# Editing an antibody Fv against a methyltransferase DNA-binding domain protein

The binder covers a patch of helices, flanked by loops and strands, on a Flavobacteriaceae protein containing a methylated-DNA-[protein]-cysteine S-methyltransferase DNA-binding domain. All structures and binding effects here, however plausible, are computed rather than measured.

Target: MKSPKIVAVPEKMQKYYGTGSMLHPEIGMVEEAIALVPFGKVITIDTLARALAQTYGADVTCPLRIGNHLKRLSKTASQLPFWRVVRTDGYLIKFDNWEYWATVLAKEGFVLKFTKSNQVKVGMQSHQLFQFSIGGADH

Starting Fv: VH: EVKLVESGGGLVKPGGSLKLSCAASGFDFEHYLMSWVRQTADKRLEWVASILGERIALYSGSVKGRFTISRDIARNILYLQMSSLRSEDTAMYYCARVEPGIFGFAYWGQGTLVTVSA VL: DVVVTQTPLSLPVSLGDQASISCRSSQSLVDADGFSLLEWYLQKPGQSPKLLIYKASNRFSGVPDRFSGSGSGTDFTLKISRVEAEDLGVYYCFQSAFLPYTFGGGTKLEIK

The two are predicted to dock like this:
Amino acid sequence: MKSPKIVAVPEKMQKYYGTGSMLHPEIGMVEEAIALVPFGKVITIDTLARALAQTYGADVTCPLRIGNHLKRLSKTASQLPFWRVVRTDGYLIKFDNWEYWATVLAKEGFVLKFTKSNQVKVGMQSHQLFQFSIGGADH
Amino acid sequence: EVKLVESGGGLVKPGGSLKLSCAASGFDFEHYLMSWVRQTADKRLEWVASILGERIALYSGSVKGRFTISRDIARNILYLQMSSLRSEDTAMYYCARVEPGIFGFAYWGQGTLVTVSA
Amino acid sequence: DVVVTQTPLSLPVSLGDQASISCRSSQSLVDADGFSLLEWYLQKPGQSPKLLIYKASNRFSGVPDRFSGSGSGTDFTLKISRVEAEDLGVYYCFQSAFLPYTFGGGTKLEIK
């Protein structure tokens, strides 16, 4: 098992992420985190990114690497619930076979709204948003 | 009250086309995954297609490329456009609503009969 | 395609008997949350199918408690503790774990 990579936020990205440290998560870190997201709940990329940063001692997590790992999980027929991760703005992430995963979310009780550009907004109420437990976890 | 009423069945020759309709009422139609399920004369059931919104469609292998599921959300109508019909497509065609949380077809219409015969 | 196989094909009973119907899947139907995505339907003569059991063992609303579902993974059973005349018809299992979704071949419950 490789140690997590923590790097300085690249200078060109500091406008968006600030100064400090950035986690480059390994796929196993993403797998462990999303395995906790239960039926009928979703987590946004920013919430997942913050939880990973806290867990591994960085200020931020690289969201591009999270997205790439989720896409890889969607291609490997993983049983881990990658489809329960949504964009920070609440839109469905367009994995391979994303139409199927939209039907799975609808079966889980999410209201889906379609835009004319083939984007899907995942309607969610506060009880449908997953938050990691603070007690007993790193910080 | 949830109600589903199919129509548009009939007798058609092989290679022909037919468009089925299912009128839906008593629920917020747009928000539900809707399906077509068919029953052949030997009483076997077969899932045909499902649709979410107007754009996300899933098909069984036996109908993919020949059938198109669609719906008119403003009118609360589900459709099944059938083309290149074969004798094995002869069946009672049911419209069904998929129930969130339980995944089952809890509401079915009464069906419309399609007969494909020379 | 996932094949679900029902036995028996025909089940003659007397009213008041216990009835048991088996469904076997060619693949495990367990989802990411540990639920087995297997349903049971009853079709009475001249009617559309009706949902009885979902997620292998949960009775749908309004279904009498004489109906029970059990099993996990690949092997499932529907039991009727005391058959009534209204229970007669054809029973189907159905898997929704894998596309294409597939029904079992049916079991006709009928009077001896």
């Amino acid at each position: 098992m490789k140690s997590p990579k923590i790097v300085a936020v690249p200078e060109k990205m500091q406008k968006y992420y600030g100064t400090g440290s950035m986690l480059h998560p390994e796929i196993g870190m993403v797998e462990e985190a999303i395995a906790l997201v239960p039926f009928g709940k979703v987590i946004t990329i920013d919430t997942l990114a913050r939880a990973l940063a806290q867990t591994y001692g960085a200020d931020v997590t690289c969201p591009l690497r999270i997205g790439n790992h989720l896409k890889r999980l969607s291609k490997t027929a993983s049983q881990l619930p990658f489809w329960r991760v949504v964009r920070t703005d609440g839109y469905l992430i367009k994995f391979d076979n994303w139409e199927y995963w939209a039907t799975v979310l609808a079966k889980e009780g999410f209201v889906l709204k379609f835009t004319k550009s083939n984007q899907v907004k995942v309607g969610m109420q506060s009880h449908q948003l997953f938050q990691f437990s603070i007690g007993g976890a790193d910080h | 009250e949830v109600k589903l009423v199919e129509s548009g069945g009939g007798l058609v020759k092989p290679g022909g086309s037919l468009k089925l309709s299912c009128a839906a009422s008593g629920f917020d139609f747009e928000h539900y995954l809707m399906s077509w399920v068919r029953q052949t004369a030997d009483k076997r059931l077969e899932w045909v297609a499902s649709i979410l919104g107007e754009r996300i469609a899933l098909y069984s292998g036996s109908v993919k490329g020949r059938f198109t599921i669609s719906r008119d959300i403003a009118r609360n109508i589900l459709y099944l456009q059938m083309s290149s019909l074969r004798s094995e497509d002869t069946a009672m065609y049911y419209c069904a609503r998929v129930e969130p949380g339980i995944f089952g077809f809890a509401y079915w219409g009464q069906g419309t009969l399609v007969t494909v015969s020379a | 395609d996932v094949v679900v196989t029902q036995t028996p094909l025909s089940l003659p009973v007397s009213l008041g008997d216990q009835a048991s119907i088996s469904c076997r899947s060619s693949q495990s139907l367990v989802d990411a949350d540990g639920f087995s995505l297997l349903e049971w339907y009853l079709q009475k003569p001249g009617q559309s199918p009706k949902l009885l059991i979902y997620k292998a063992s949960n009775r749908f609303s309004g279904v009498p408690d004489r109906f029970s579902g059990s099993g996990s993974g690949t092997d499932f059973t529907l039991k009727i503790s005391r058959v009534e005349a209204e229970d007669l018809g054809v029973y189907y299992c159905f898997q929704s774990a894998f596309l294409p979704y597939t029904f079992g071949g049916g079991t006709k419950l009928e009077i001896k």

Numbering is sequential along each chain, and binder residues are marked VH or VL. At the start, VH lies along the target's helical stretch from Trp98 to Lys107 and reaches Val111, Leu112 and Phe114. VL meets target Trp83, Arg84 and Tyr100, and both chains touch target Phe39 and Lys107.

## 1. VH Phe103 to Val, VL Lys55 to Phe, VL Ser96 to Trp

Bearing these substitutions, the binder is predicted to bind much less strongly than the starting design. VH Phe103 originally rests against target Phe39 and Lys107, while VL Lys55 grazes Phe39 and VL Ser96 grazes Lys107. The variant cannot be placed reliably. Losing one ring and crowding in others may disrupt this region, but no single edit is isolated.

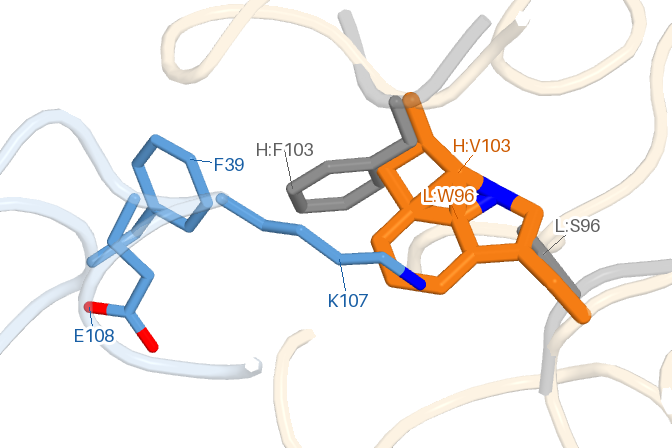
VH Phe103 to Val and VL Ser96 to Trp, overlaid on the earlier pose near target Phe39, Lys107 and Glu108, with old side chains gray, new ones orange and target residues blue. Dashes in these pictures mark polar contacts in a single prediction; only those that persist from model to model count as bonds in the text.

## 2. VH Gly101 to Tyr

Swap in tyrosine and the binder ends up a stronger predicted binder. The glycine offers a backbone-to-backbone hydrogen bond with target Lys107. Tyrosine keeps that bond and lays its ring against target Phe39, probably burying more nonpolar surface. The edit is carried forward.

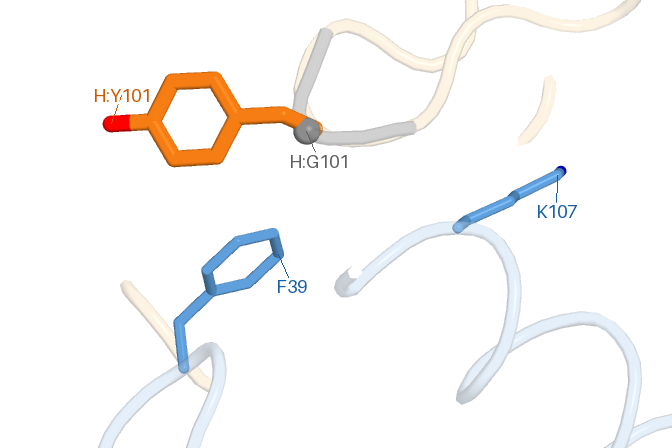
VH Gly101 to Tyr beside target Phe39 and Lys107.

## 3. VH His31 to Arg, VH Leu52 to Phe, VL Tyr101 to Trp

With these edits in place, the binder appears in the model to fall far below the running best. Beforehand, VH His31 touches target Val111, VH Leu52 covers target Ala102, Thr103, Ala106 and Leu112, and VL Tyr101 hydrogen-bonds to target Lys107. No dependable pose emerges afterward. Tryptophan lacks the hydroxyl that likely makes that bond, which is one possible cause.

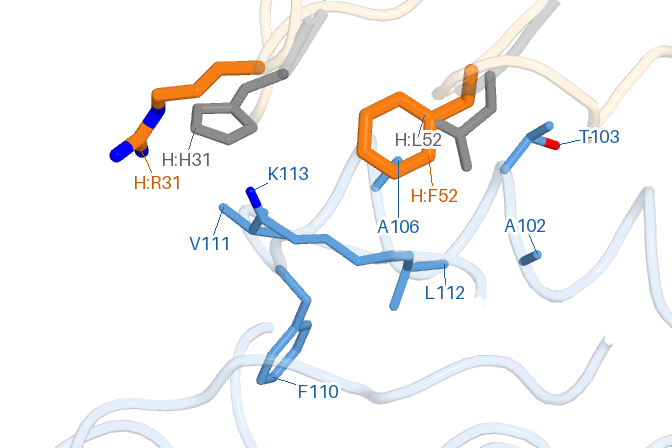
VH Leu52 to Phe and VH His31 to Arg near target Ala106, Val111 and Leu112.

## 4. VH His31 to Ile, VH Ile56 to Met, VL Val30 to Thr

Owing to these edits, the modelled complex weakens sharply. In the running best, VH His31 meets target Val111, VH Ile56 sits against target Trp98, Glu99 and Phe114, and the VL Val30 backbone bonds to target Gln79. The variant's placement is uncertain, leaving the loss unexplained.

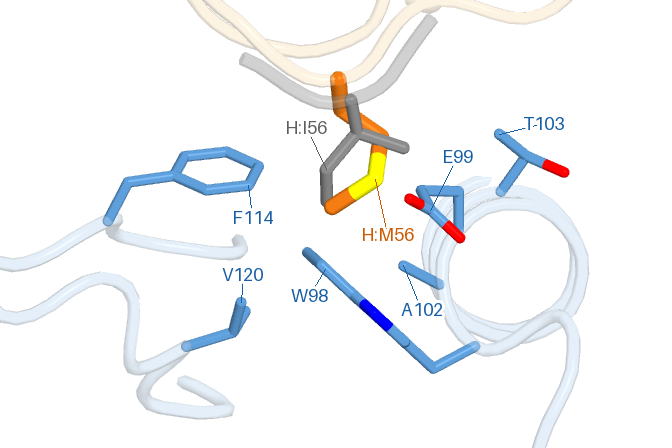
VH Ile56 to Met near target Trp98, Glu99 and Phe114.

## 5. VL Ala32 to Tyr

Bearing tyrosine here, the binder has essentially unchanged predicted strength. Alanine touches target Trp83. Tyrosine instead contacts target Ala35, Gln79, Leu80 and Pro81 and hydrogen-bonds to the Ala35 backbone. The new contacts may merely compensate for the old one, and alanine stays.

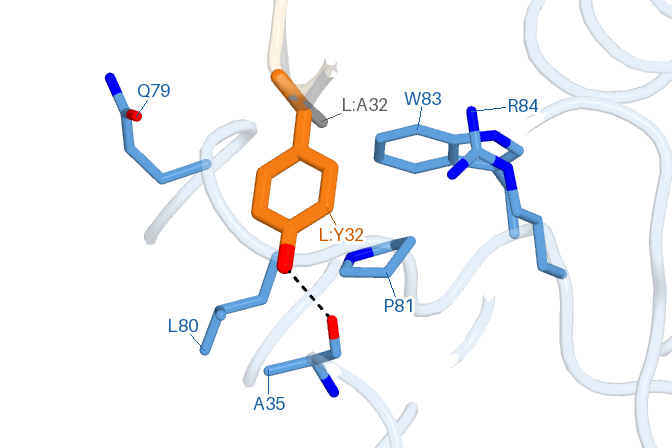
VL Ala32 to Tyr among target Ala35, Gln79, Leu80, Pro81 and Trp83.

## 6. VH Leu52 to Tyr

Swap in tyrosine and the binder is expected to bind more strongly. It gives up leucine's contacts with target Ala102 and Thr103, keeps Ala106 and Leu112, and hydrogen-bonds to the Leu112 backbone. VH Ile56 trades target Trp98 for Leu112, and VL Tyr101 gains target Tyr100. A hydroxyl anchoring the ring to the target strand plausibly explains the gain, and the edit is kept.

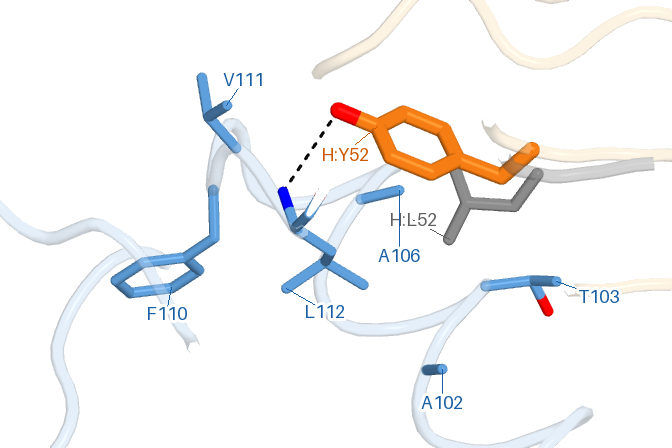
VH Leu52 to Tyr near target Ala102, Thr103, Ala106 and Leu112.

## 7. VH His31 to Lys, VH Leu33 to Val, VH Arg55 to Ser

With these edits in place, the binder is predicted to underperform the running best. Each position loosens its hold on the target: VH 31 on Val111, VH 33 on Thr103 and Lys107, and VH 55 on Phe114. VH Ile56 also loses target Leu112. Thinner packing probably accounts for the decline, though each edit's share is unknown.

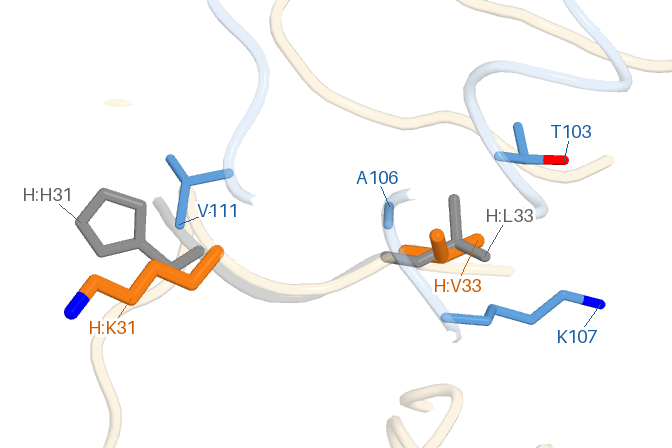
VH Leu33 to Val and VH His31 to Lys near target Thr103, Ala106, Lys107 and Val111.

## 8. VH Ile56 to Val, VH Tyr101 to Glu, VL Ala32 to Gly

Owing to these edits, the computed complex weakens greatly, with no trustworthy pose. They shrink the side chains touching target Glu99, Ala102 and Leu112 (VH 56) and target Trp83 (VL 32). They also remove the VH Tyr101 ring, which now lies against target Phe39, Glu108 and Gly109. A glutamate there could be repelled by Glu108.

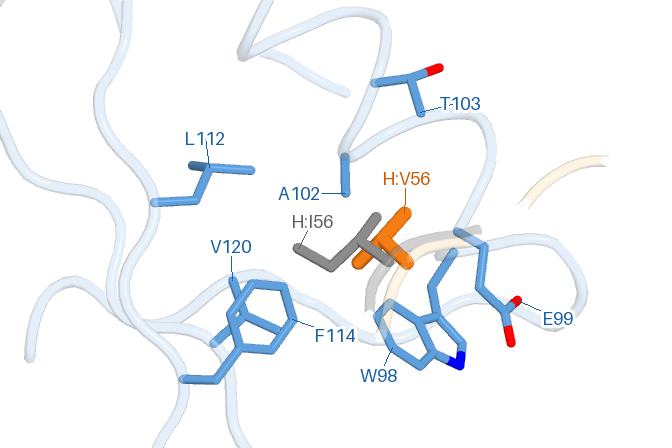
VH Ile56 to Val near target Glu99, Ala102 and Leu112.

## 9. VH His31 to Phe, VH Leu33 to Ser, VH Phe103 to Glu

Bearing these substitutions, the binder is expected to bind far less strongly, and its position is unresolved. Besides altering the contact with target Val111, they replace nonpolar residues flanking target Lys107 with polar ones. Glutamate might complement the lysine's charge, but probably cannot replace the ring against target Phe39. Both variants lacking VH Phe103 fare poorly, though each carries other edits.

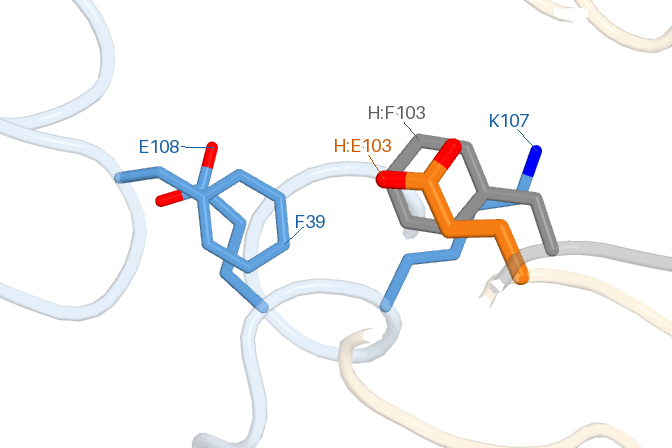
VH Phe103 to Glu near target Phe39, Lys107 and Glu108.

## 10. VH Leu33 to Val

Swap in valine alone and the predicted binding is much like that of the running best, which keeps leucine. The shorter side chain only brushes target Thr103, Ala106 and Lys107, and VH Ile56 loses target Leu112. Possibly offsetting this, VL Ala32 gains target Pro81 and the VL Ala97 backbone bonds to target Tyr100. The decline in step 7 therefore seems to require at least one of its other edits.

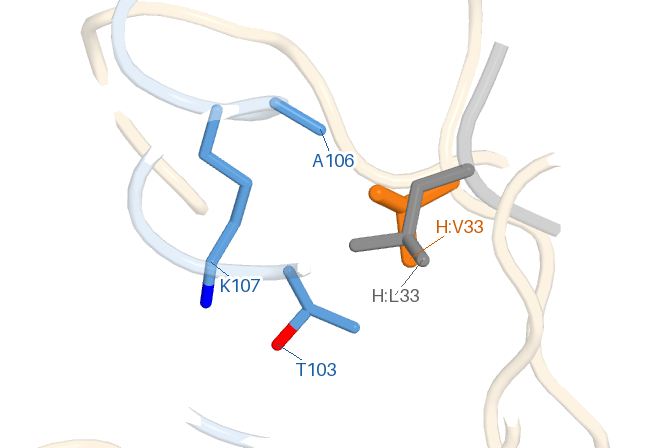
VH Leu33 to Val beside target Thr103, Ala106 and Lys107.

## 11. VL Val30 to Leu

With leucine in place, the modelled binder appears to match the running best. Valine's backbone hydrogen bond to target Gln79 gives way to a faint contact, suggesting that the bond contributes little. Valine is retained.

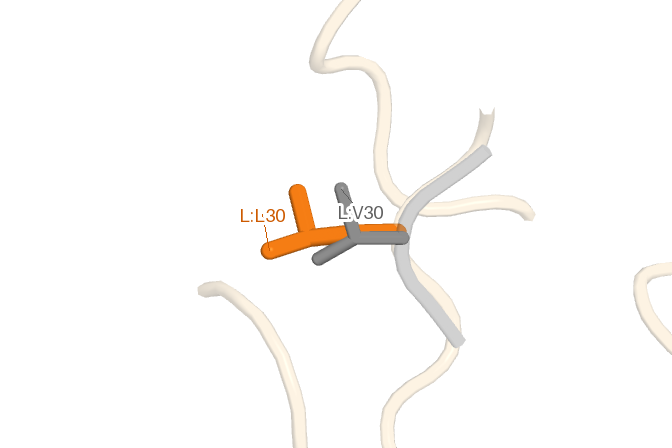
VL Val30 to Leu, with no target residue close enough to be drawn.

## 12. VH Leu58 to Thr

Owing to this edit, the predicted complex weakens. Leucine spans target Glu99, Tyr100 and Thr103, whereas threonine fails to reach Thr103. The VL contacts gained in step 10 reappear without rescuing the design. This helical surface seems to prefer the longer, nonpolar side chain.

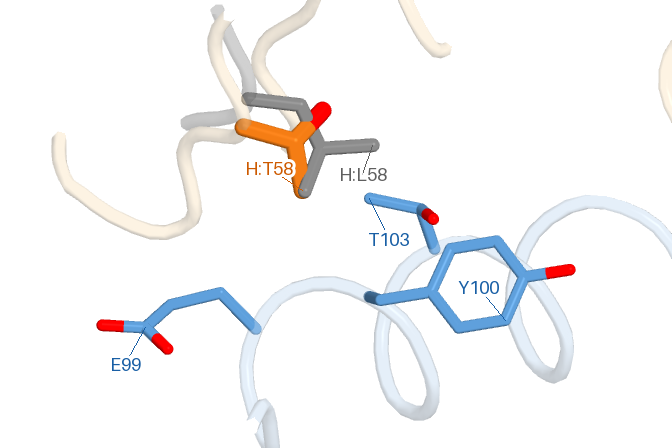
VH Leu58 to Thr against target Glu99, Tyr100 and Thr103.

## 13. VL Val30 to Glu, VL Lys55 to Tyr, VL Ala97 to Asn

Bearing these substitutions, the binder is predicted to bind less strongly. VL 30 loses its bond to target Gln79, while VL 55 and VL 97 remain in only marginal contact with target Phe39 and Tyr100, respectively. That bond also disappears in step 11 without penalty, so the contacts do not explain this decline.

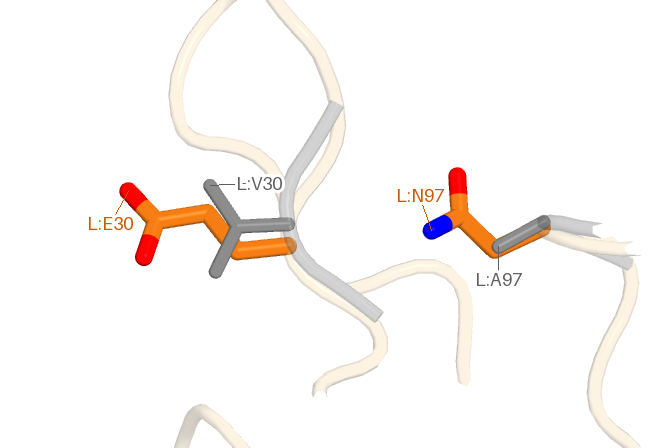
VL Val30 to Glu and VL Ala97 to Asn, with no target residue near enough to show.

## 14. VH Arg55 to Lys

Swap in lysine and the binder is expected to bind just like the running best. Both residues lie against target Phe114, and their long, positively charged side chains seem interchangeable here. Arginine stays.

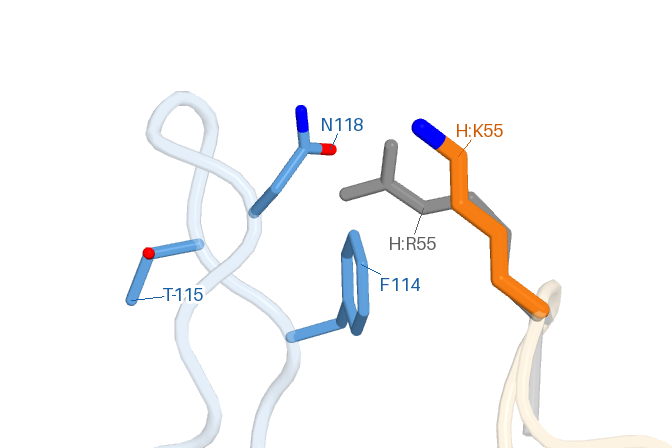
VH Arg55 to Lys near target Phe114, Thr115 and Asn118.

## 15. VL Ser57 to Thr, VL Ser96 to Glu, VL Ala97 to Lys

With these edits in place, the binder is predicted to outbind the running best. VL 96, previously without steady contact, forms a salt bridge with target Lys107. VL 97 goes from skimming target Tyr100 to bonding it through the binder's backbone, and also hydrogen-bonds to target Gln79. VL 57 makes no lasting contact before or after. The new polar pairings are the likely source of the gain, although no edit is tested alone. All three are kept.

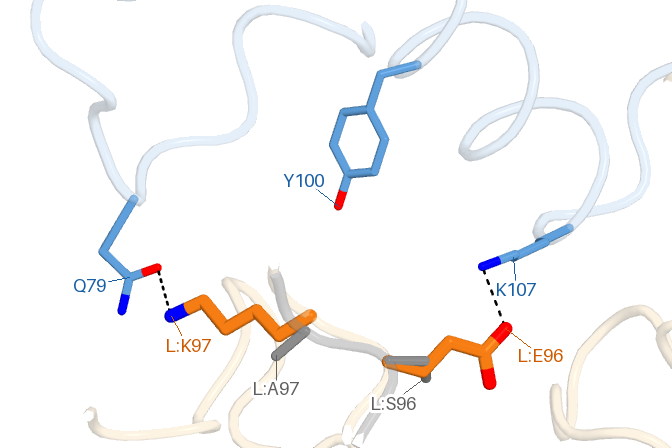
VL Ala97 to Lys and VL Ser96 to Glu with target Gln79, Tyr100 and Lys107.

## The final design and what the target favors

The best design overall combines the edits of steps 2, 6 and 15. It has a confidently modelled interface and is predicted to bind far more strongly than the starting Fv.

Final Fv: VH: EVKLVESGGGLVKPGGSLKLSCAASGFDFEHYLMSWVRQTADKRLEWVASIYGERIALYSGSVKGRFTISRDIARNILYLQMSSLRSEDTAMYYCARVEPYIFGFAYWGQGTLVTVSA VL: DVVVTQTPLSLPVSLGDQASISCRSSQSLVDADGFSLLEWYLQKPGQSPKLLIYKATNRFSGVPDRFSGSGSGTDFTLKISRVEAEDLGVYYCFQEKFLPYTFGGGTKLEIK

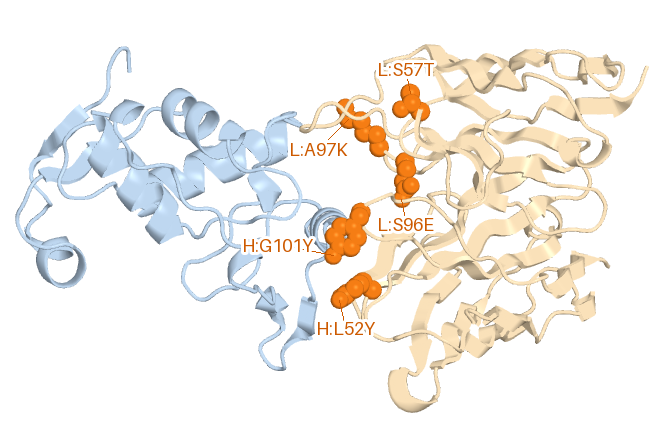
The final complex, with the target pale blue, the binder pale orange and side chains that differ from the start as orange spheres.

The predictions favor enclosing target Lys107, with nonpolar contacts from VH Leu33, Val98, Pro100 and Phe103, hydrogen bonds from the VH Tyr101 backbone and VL Tyr101, and a negative charge at VL 96. They favor aromatic rings at VH 101 and VH 103 against target Phe39, and a tyrosine at VH 52 that can bond to the target Leu112 backbone.

Along the target's helix, the preferred designs keep sizeable aliphatic residues at VH 56 and VH 58. At the edges, they have a long basic residue at VH 55 against target Phe114, VL Asp33 paired with target Arg84, and VL Lys97 reaching target Gln79.

Valine at VH 33, leucine at VL 30 and tyrosine at VL 32 are tolerated without predicted benefit. The predictions argue against threonine at VH 58 and, less specifically because those edits come in groups, against replacing VH His31 or removing the rings around target Phe39 and Lys107.